Designing a nanobody against a Streptomyces monooxygenase

The target is an antibiotic biosynthesis monooxygenase from Streptomyces.

Target sequence: MIVLVNVFQVRRSTAEFEREFARAAECMRAQPGFLHHRLLRSLGTGSTYVNVAEWQDEQSLRDALARPEVTERLRPLAAFATGRPTVCRPVLDGSPLEV

Starting nanobody, numbered sequentially rather than by an antibody scheme: EVQLVESGGGLVQPGGSLRLSCAASGRTISTINMAWYRQAPGKGRELVAGITVGGSTGYADSVKGRFTISRDNAKNTLYLQMNSLRPEDTAVYYCVAVDDPEIEDVTLWVFAKSYWGQGTLVTVSS

Predicted starting complex, target first:
Amino acid sequence: MIVLVNVFQVRRSTAEFEREFARAAECMRAQPGFLHHRLLRSLGTGSTYVNVAEWQDEQSLRDALARPEVTERLRPLAAFATGRPTVCRPVLDGSPLEV
Amino acid sequence: EVQLVESGGGLVQPGGSLRLSCAASGRTISTINMAWYRQAPGKGRELVAGITVGGSTGYADSVKGRFTISRDNAKNTLYLQMNSLRPEDTAVYYCVAVDDPEIEDVTLWVFAKSYWGQGTLVTVSS
């Protein structure tokens, strides 16, 4: 399992970004090897977003991003925000300590 | 700003070769990530090949071993050498400048700001 962390700096309407992101995310959620994602919005100025997406493996992510149908669904996001993606391997997981 | 003008498209037989050129102006291409994308009839645009600021290259699986991306910094020109062409390579080919030198994985460039040329048509047909 790998995690794509993508930090977006939103240049225009955050409401429009969230709607366009949701449409793009539907396409990514349909791809083989997609596991889970969460789009986070900063509490400060509210113009920074972080998408945390879990994928089965790096090849599944690369295959998804290589599909033209996916690329065309993602491209409109560039009108609203610039993303800075990083592909990560989990190295530490923690849960609340139990009694 | 970056202006990109592709050339070298045309009609070629299967198994043939073609070299695409992309003349860039407004920015020095040695300072930006560059790519070739293509759009087949009725399909979305797909990454073909990319070259990073540092000179690392990446290719779509469908073109590996057949296509070579390169650049000539003195001429501010990006190239795509296409060998062993197949009918499925028929597409409009776009030169793309990707304005984020921090992203080294070419498949992630879809998230970055980019500048596109007008495209050049490549037709592979008997």

Every structure and binding outcome described here is a computed prediction, not a measurement.

What happens when the binder's Val110, a CDR3 loop residue resting on the target's helical Thr71 and Leu74, is swapped to Trp? Predicted affinity is lower, so the starting design remains the baseline, the best so far and the one each swap is made on. No reliable binding position emerges, but the double ring may be too bulky to lie against this helix.

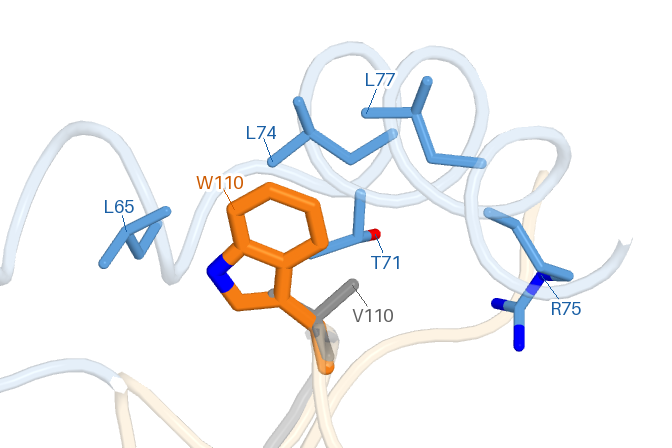
Val110 to Trp, with the old side chain in gray, the new one in orange and target residues, including Thr71, Leu74 and Arg75, in blue. Here and below, any dashes link polar atoms that lie close in one sampled model; the discussion ignores those that don't recur across predictions.

Asp100, also in CDR3, forms a salt bridge with Arg84 on a target strand, so how does Asp100 to Leu fare? It ranks far worse, and its placement on the target is uncertain. Leucine is similar in size but uncharged, which suggests that pairing with the positive arginine matters.

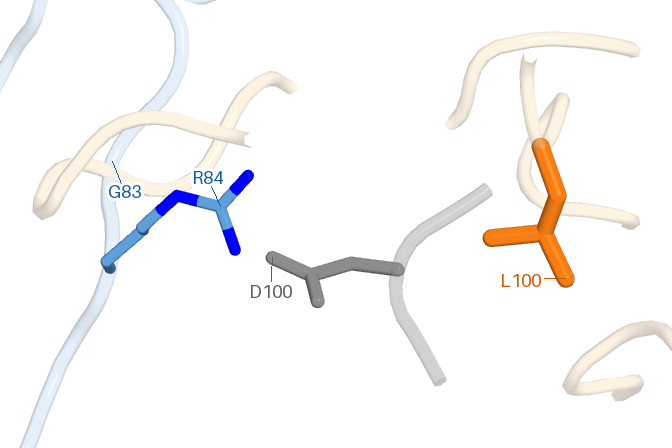
Asp100 to Leu, laid onto the earlier design's pose, beside target Gly83 and Arg84.

The binder's Phe111 sits among the target's strand residues Leu4, Asn6, Phe8 and Pro85 and helix residues Leu65 and Leu74, while its backbone hydrogen-bonds to that of Gly83. What does Phe111 to Leu do? The swap is predicted to be deleterious. There is no dependable structure to inspect, but leucine probably fills this pocket less completely than a flat aromatic ring.

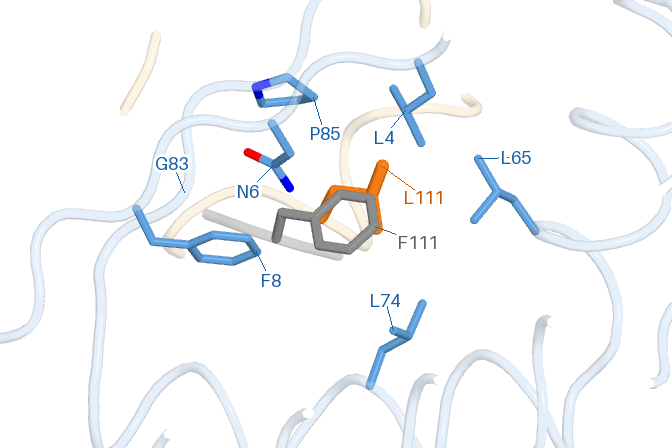
Phe111 to Leu among target Leu4, Asn6, Phe8, Leu65, Leu74 and Pro85.

How about Ile103 to Trp, at a CDR3 position that leans on the target's Pro85? This design comes out far behind in the prediction and finds no convincing way to dock. Both side chains are hydrophobic, so size or shape is the likelier problem.

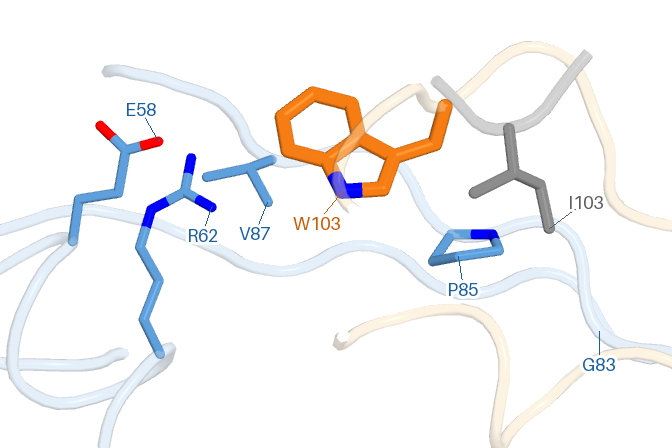
Ile103 to Trp, with target Glu58, Arg62, Pro85 and Val87.

Ala112 in CDR3 only grazes the target's Ala78 and Gly83. Does Ala112 to Leu change the ranking? The swap is predicted to be neutral and is not kept. Leu112 reaches the target's Pro85, but the binder's Ile103 loses its own contact with that proline, so the gain and loss may cancel.

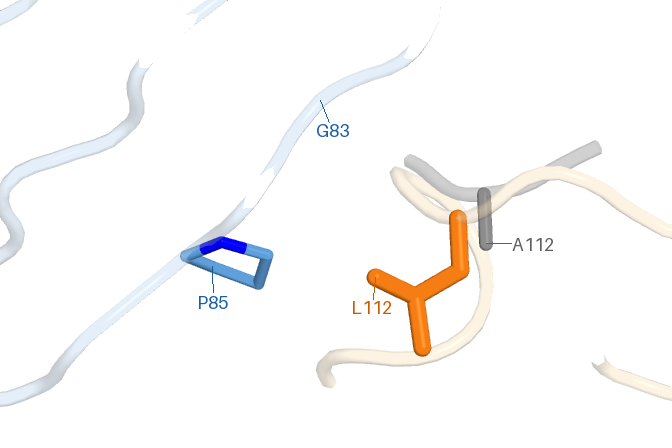
Ala112 to Leu near target Gly83 and Pro85.

Thr107 in CDR3 touches Leu65 on a target helix. What follows from Thr107 to Trp? Predicted affinity is much higher, and this design becomes the baseline. Trp107 still meets Leu65 and also spreads over the target's Arg62 and Ala66. These residues share a face of the helix, and a broad ring can plausibly bury surface there that a short threonine leaves exposed.

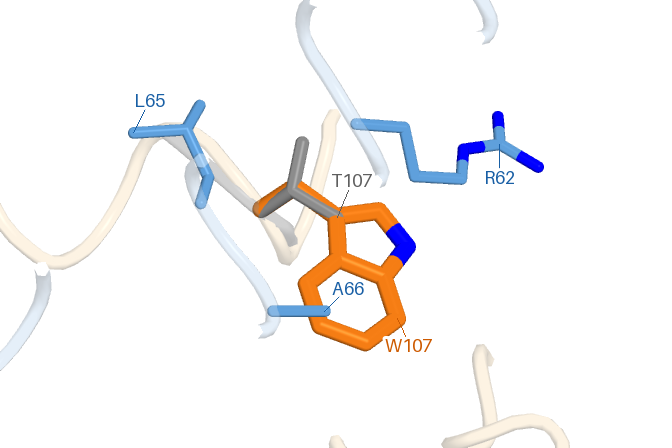
Thr107 to Trp beside target Arg62, Leu65 and Ala66.

With Trp107 in place, what is the effect of Val110 to Ile, where the valine meets the target's Thr71 and Leu74? The design comes out ahead in the prediction and takes over as the baseline. Ile110 retains those contacts and extends to the target's Arg75. In the binder's framework, Arg45 gains a backbone hydrogen bond to target Thr71 and gives up its salt bridge with Glu72. The extra carbon probably improves the fit against the helix while preserving valine's branching, though the shift at Arg45 may also play a part.

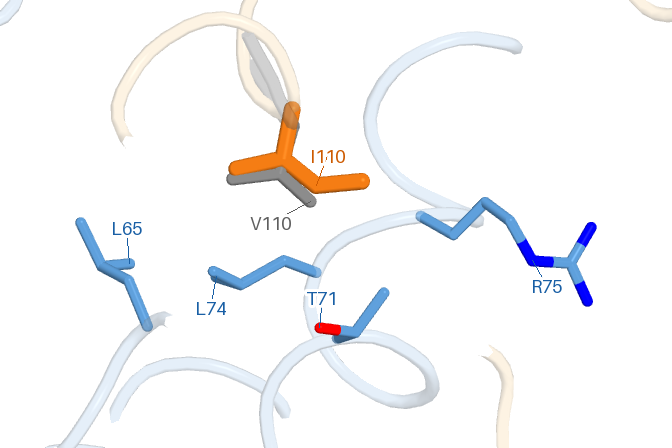
Val110 to Ile beside target Thr71, Leu74 and Arg75.

Ile110 now lies against the target's Thr71, Leu74 and Arg75, so where does Ile110 to Gln rank? Far worse than the baseline, and isoleucine stays. The glutamine hydrogen-bonds to the backbone of target Leu65, but of the earlier packing partners it keeps only Leu74. A polar group must shed water to enter an interface, and the new bond apparently does not repay that cost and the lost packing.

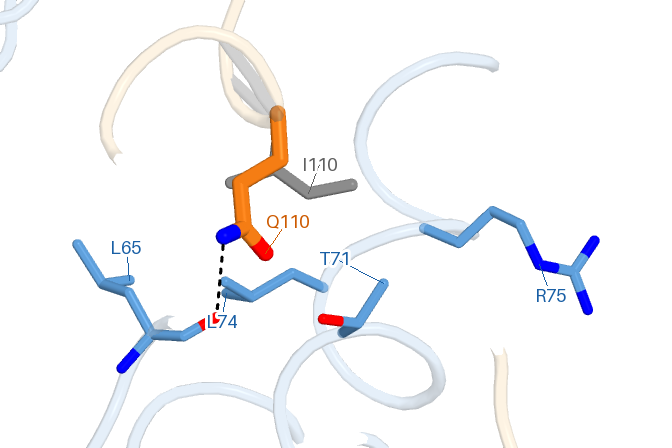
Ile110 to Gln, with target Leu65, Thr71, Leu74 and Arg75.

What of Phe111 to Tyr, which adds a hydroxyl to the binder's ring in the pocket between the target's strands and helices? Predicted affinity is essentially unchanged, and the baseline keeps phenylalanine. Tyr111 no longer touches the target's Leu65 but preserves the other pocket contacts and the backbone bond to Gly83. The shared aromatic ring seems to be what counts.

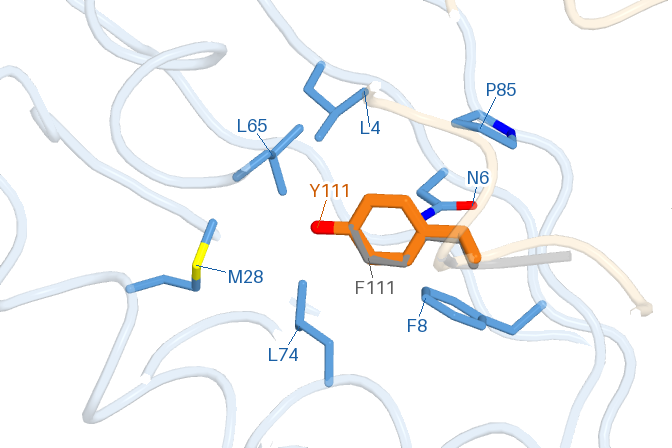
Phe111 to Tyr among target Leu4, Asn6, Phe8, Met28, Leu65, Leu74 and Pro85.

Lys113 in CDR3 makes only glancing contact with Thr82 on a target strand. How does Lys113 to Leu turn out? It is predicted to be strongly deleterious. Leu113 merely brushes the target's Ala78, while the binder's Ile110 parts from target Arg75 and Phe111 from target Phe8. The lysine's own contact does not explain so large an effect; it may help the loop hold the shape that seats its neighbours.

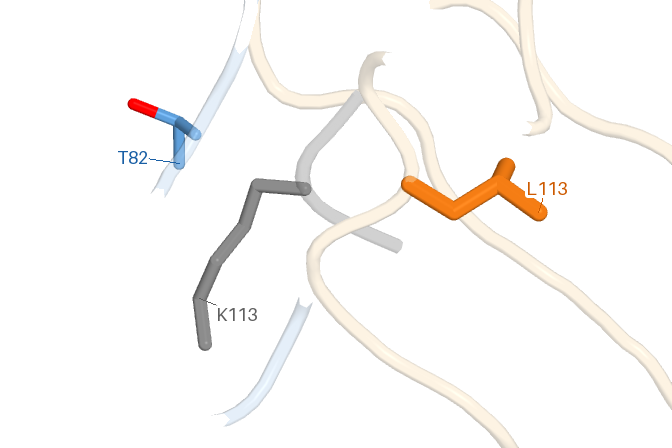
Lys113 to Leu near target Thr82.

And Phe111 to Thr, which replaces the ring lying against the target's Leu4, Phe8, Leu74 and their pocket neighbours? Predicted affinity is much lower, and the modelled complex is too uncertain to read contacts from. A small polar side chain would presumably leave most of this largely nonpolar pocket empty, in keeping with leucine falling short and tyrosine holding level.

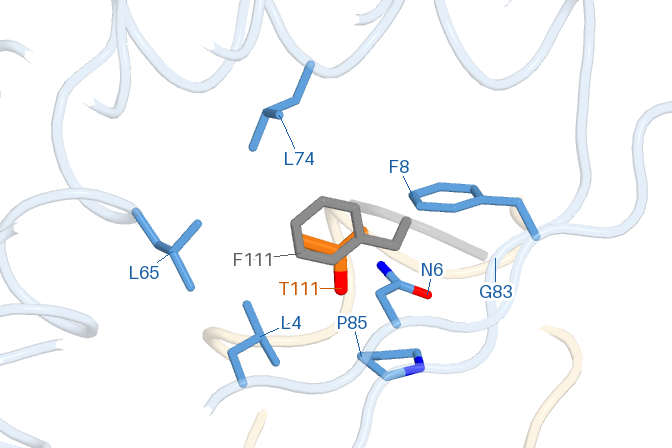
Phe111 to Thr among target Leu4, Asn6, Phe8, Leu65, Leu74 and Pro85.

Leu108 in CDR3 nestles against the target's strand residues Pro85 and Val87. What comes of Leu108 to Val? The design ranks far worse. Val108 reaches Pro85 but not Val87, and the binder's Ile110 slips off target Arg75. Valine is nonpolar too, but it appears too short to span this stretch of strand.

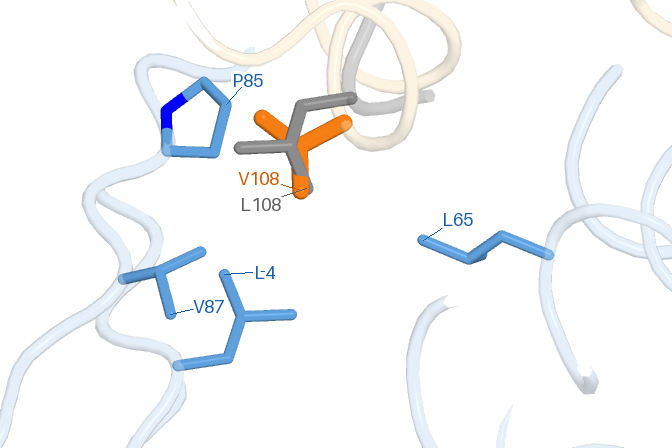
Leu108 to Val, with target Leu4, Leu65, Pro85 and Val87.

How does a larger side chain, from Leu108 to Trp, suit the same Pro85 and Val87 patch of the target? It comes out far behind the baseline in the prediction. No trustworthy arrangement of the complex results, so crowding by the rigid double ring is only a reasonable guess.

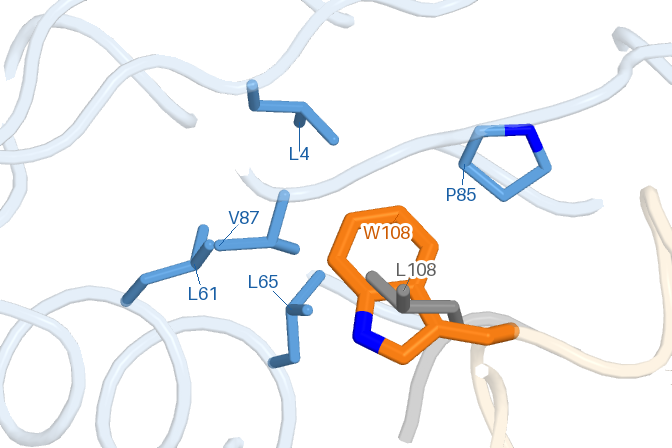
Leu108 to Trp, with target Leu4, Leu61, Leu65, Pro85 and Val87.

What about an intermediate size, Leu108 to Phe, again where leucine meets the target's Pro85 and Val87? This swap is predicted to be strongly deleterious. Phe108 keeps those contacts and adds the target's Leu4, Leu61 and Leu65. Meanwhile the binder's Ile110 loses target Thr71, and Phe111 loses Leu4 while gaining packing against Gly83. The new ring may be nudging its neighbours out of place, a reminder that one residue can touch more of the target while the whole interface suffers.

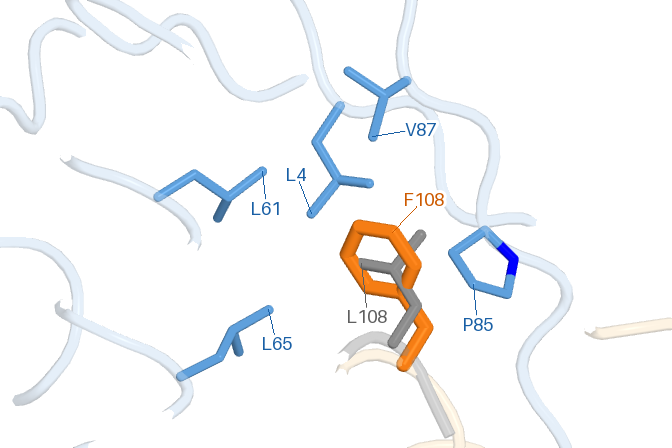
Leu108 to Phe, with target Leu4, Leu61, Leu65, Pro85 and Val87.

The binder's Trp107 covers the target's Arg62, Leu65 and Ala66, so what does Trp107 to Pro bring? Predicted affinity is far lower. Pro107 touches only Leu65, and other contacts go too: the binder's Arg45 loses its hydrogen bond to target Thr71, Leu108 leaves Val87, and Phe111 leaves Leu4. Proline offers less surface and restricts the backbone, so it probably both uncovers the helix and distorts the loop.

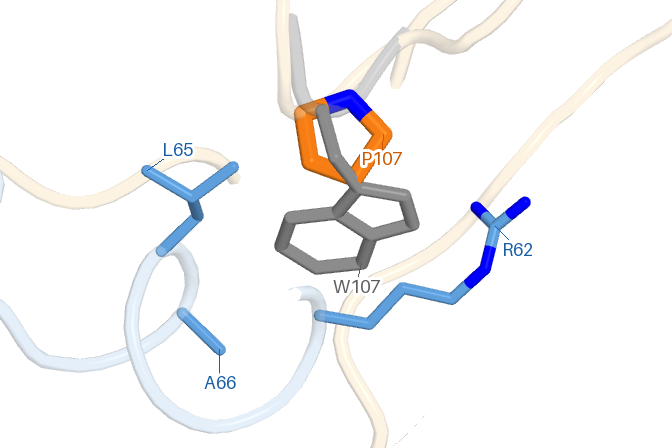
Trp107 to Pro beside target Arg62, Leu65 and Ala66.

Where does Ile103 to Ala land, given that the binder's isoleucine rests on target Pro85? It ranks far worse than the baseline. Ala103 makes no consistent contact with the target, and the binder's Phe111 loses touch with target Leu4. The isoleucine may therefore brace the loop as well as cover the proline.

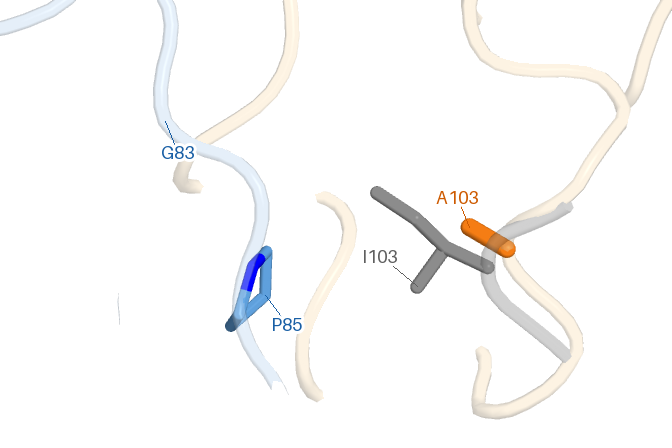
Ile103 to Ala near target Gly83 and Pro85.

What if the binder's leucine on target Pro85 and Val87 gives way to a polar residue of similar size, with Leu108 to Asn? The prediction puts this design far behind, with no well-defined docking position. An amide is likely a poor partner for nonpolar side chains that offer it no hydrogen bonds.

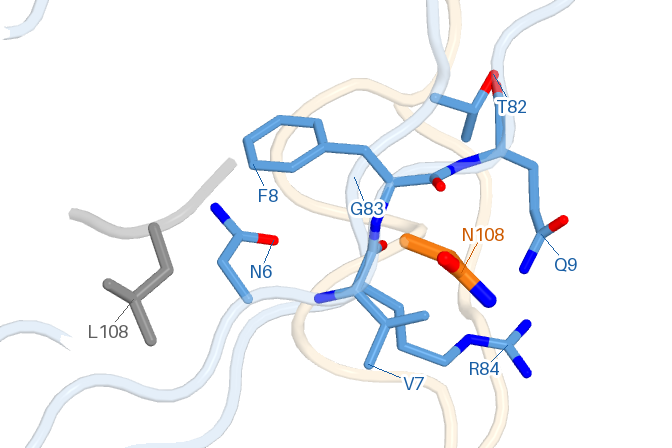
Leu108 to Asn, laid onto the earlier design's pose, with target Asn6, Phe8, Thr82, Gly83 and Arg84.

Ile103 to Leu moves a branch in the binder side chain that meets target Pro85, so how does the isomer compare? Predicted affinity is lower, though by less than with alanine. Leu103 still touches Pro85, but the binder's Trp107 shifts off target Ala66 onto Glu58, Leu61 and Val87, and Phe111 loses target Phe8. Together with the alanine and tryptophan designs, this suggests that isoleucine's particular shape helps position the rest of the loop.

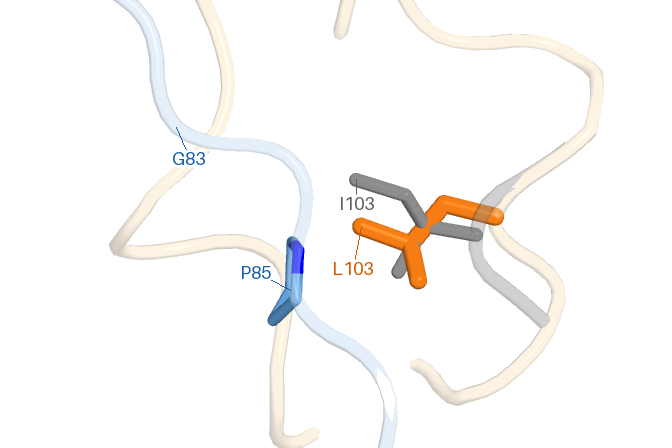
Ile103 to Leu near target Gly83 and Pro85.

How does Leu108 to Arg fare, placing a long, positive side chain where the binder meets target Pro85 and Val87? It ranks far worse, and the binder cannot be placed with any certainty. Burying a charge against this nonpolar patch is probably costly, consistent with a site that prefers both the size and the oiliness of leucine.

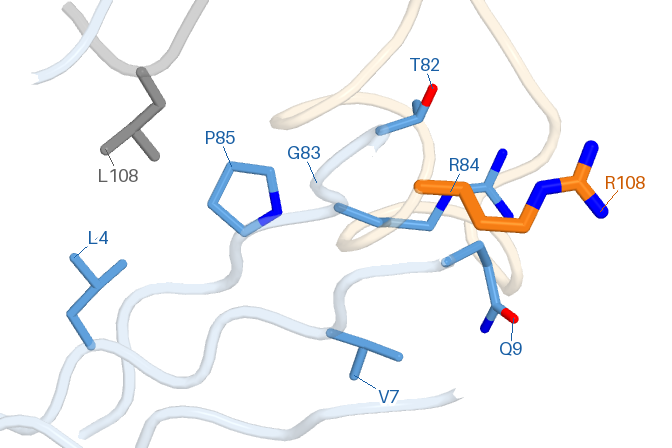
Leu108 to Arg, laid onto the earlier design's pose, with target Leu4, Gly83, Arg84 and Pro85.

The best design overall carries Thr107 to Trp and Val110 to Ile. Its predicted affinity is much higher than that of the starting nanobody, and its interface is modelled with confidence.

Final sequence: EVQLVESGGGLVQPGGSLRLSCAASGRTISTINMAWYRQAPGKGRELVAGITVGGSTGYADSVKGRFTISRDNAKNTLYLQMNSLRPEDTAVYYCVAVDDPEIEDVWLWIFAKSYWGQGTLVTVSS

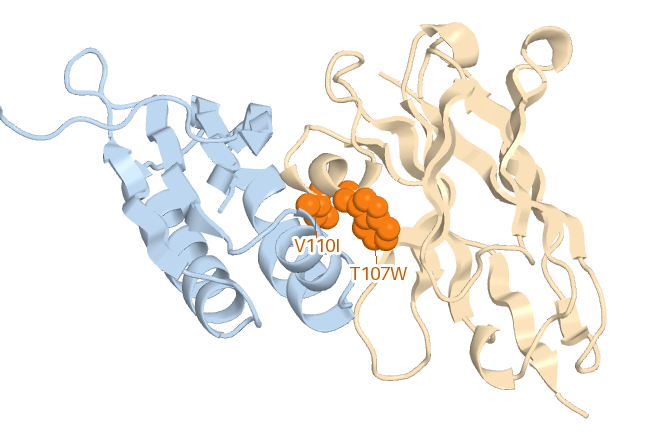
The whole final complex, with the target in pale blue, the binder in pale orange and the side chains that differ from the start as orange spheres.

Against this target, the predictions favor a CDR3 that lays closely fitted hydrophobic side chains across the helices and strands. Binder position 111 wants an aromatic ring, Phe or Tyr, in the pocket around the target's Leu4, Asn6, Phe8 and Leu74. Position 107 does best with a broad tryptophan over the target's Arg62, Leu65 and Ala66, and position 110 with a medium-sized, branched isoleucine against Thr71, Leu74 and Arg75. On the strands, the preferred binder residues are Leu108 against target Pro85 and Val87, Ile103 against Pro85, and a negative Asp100 opposite Arg84. The binder's Lys113 is worth keeping despite its slight contact. Its framework residues Tyr37, Arg45, Glu46 and Trp116 also meet the target, between Pro68 and Arg75, but no swap tests them.

The predictions disfavor polar or charged replacements at binder positions 108 and 110, tryptophan at 103, 108 or 110, smaller side chains at 103, 108 or 111, proline at 107 and loss of the charge at 100. Even conservative swaps at 103 and 108 rank worse. Added bulk is favored where it covers more of the target's helices while leaving the neighbouring loop residues seated.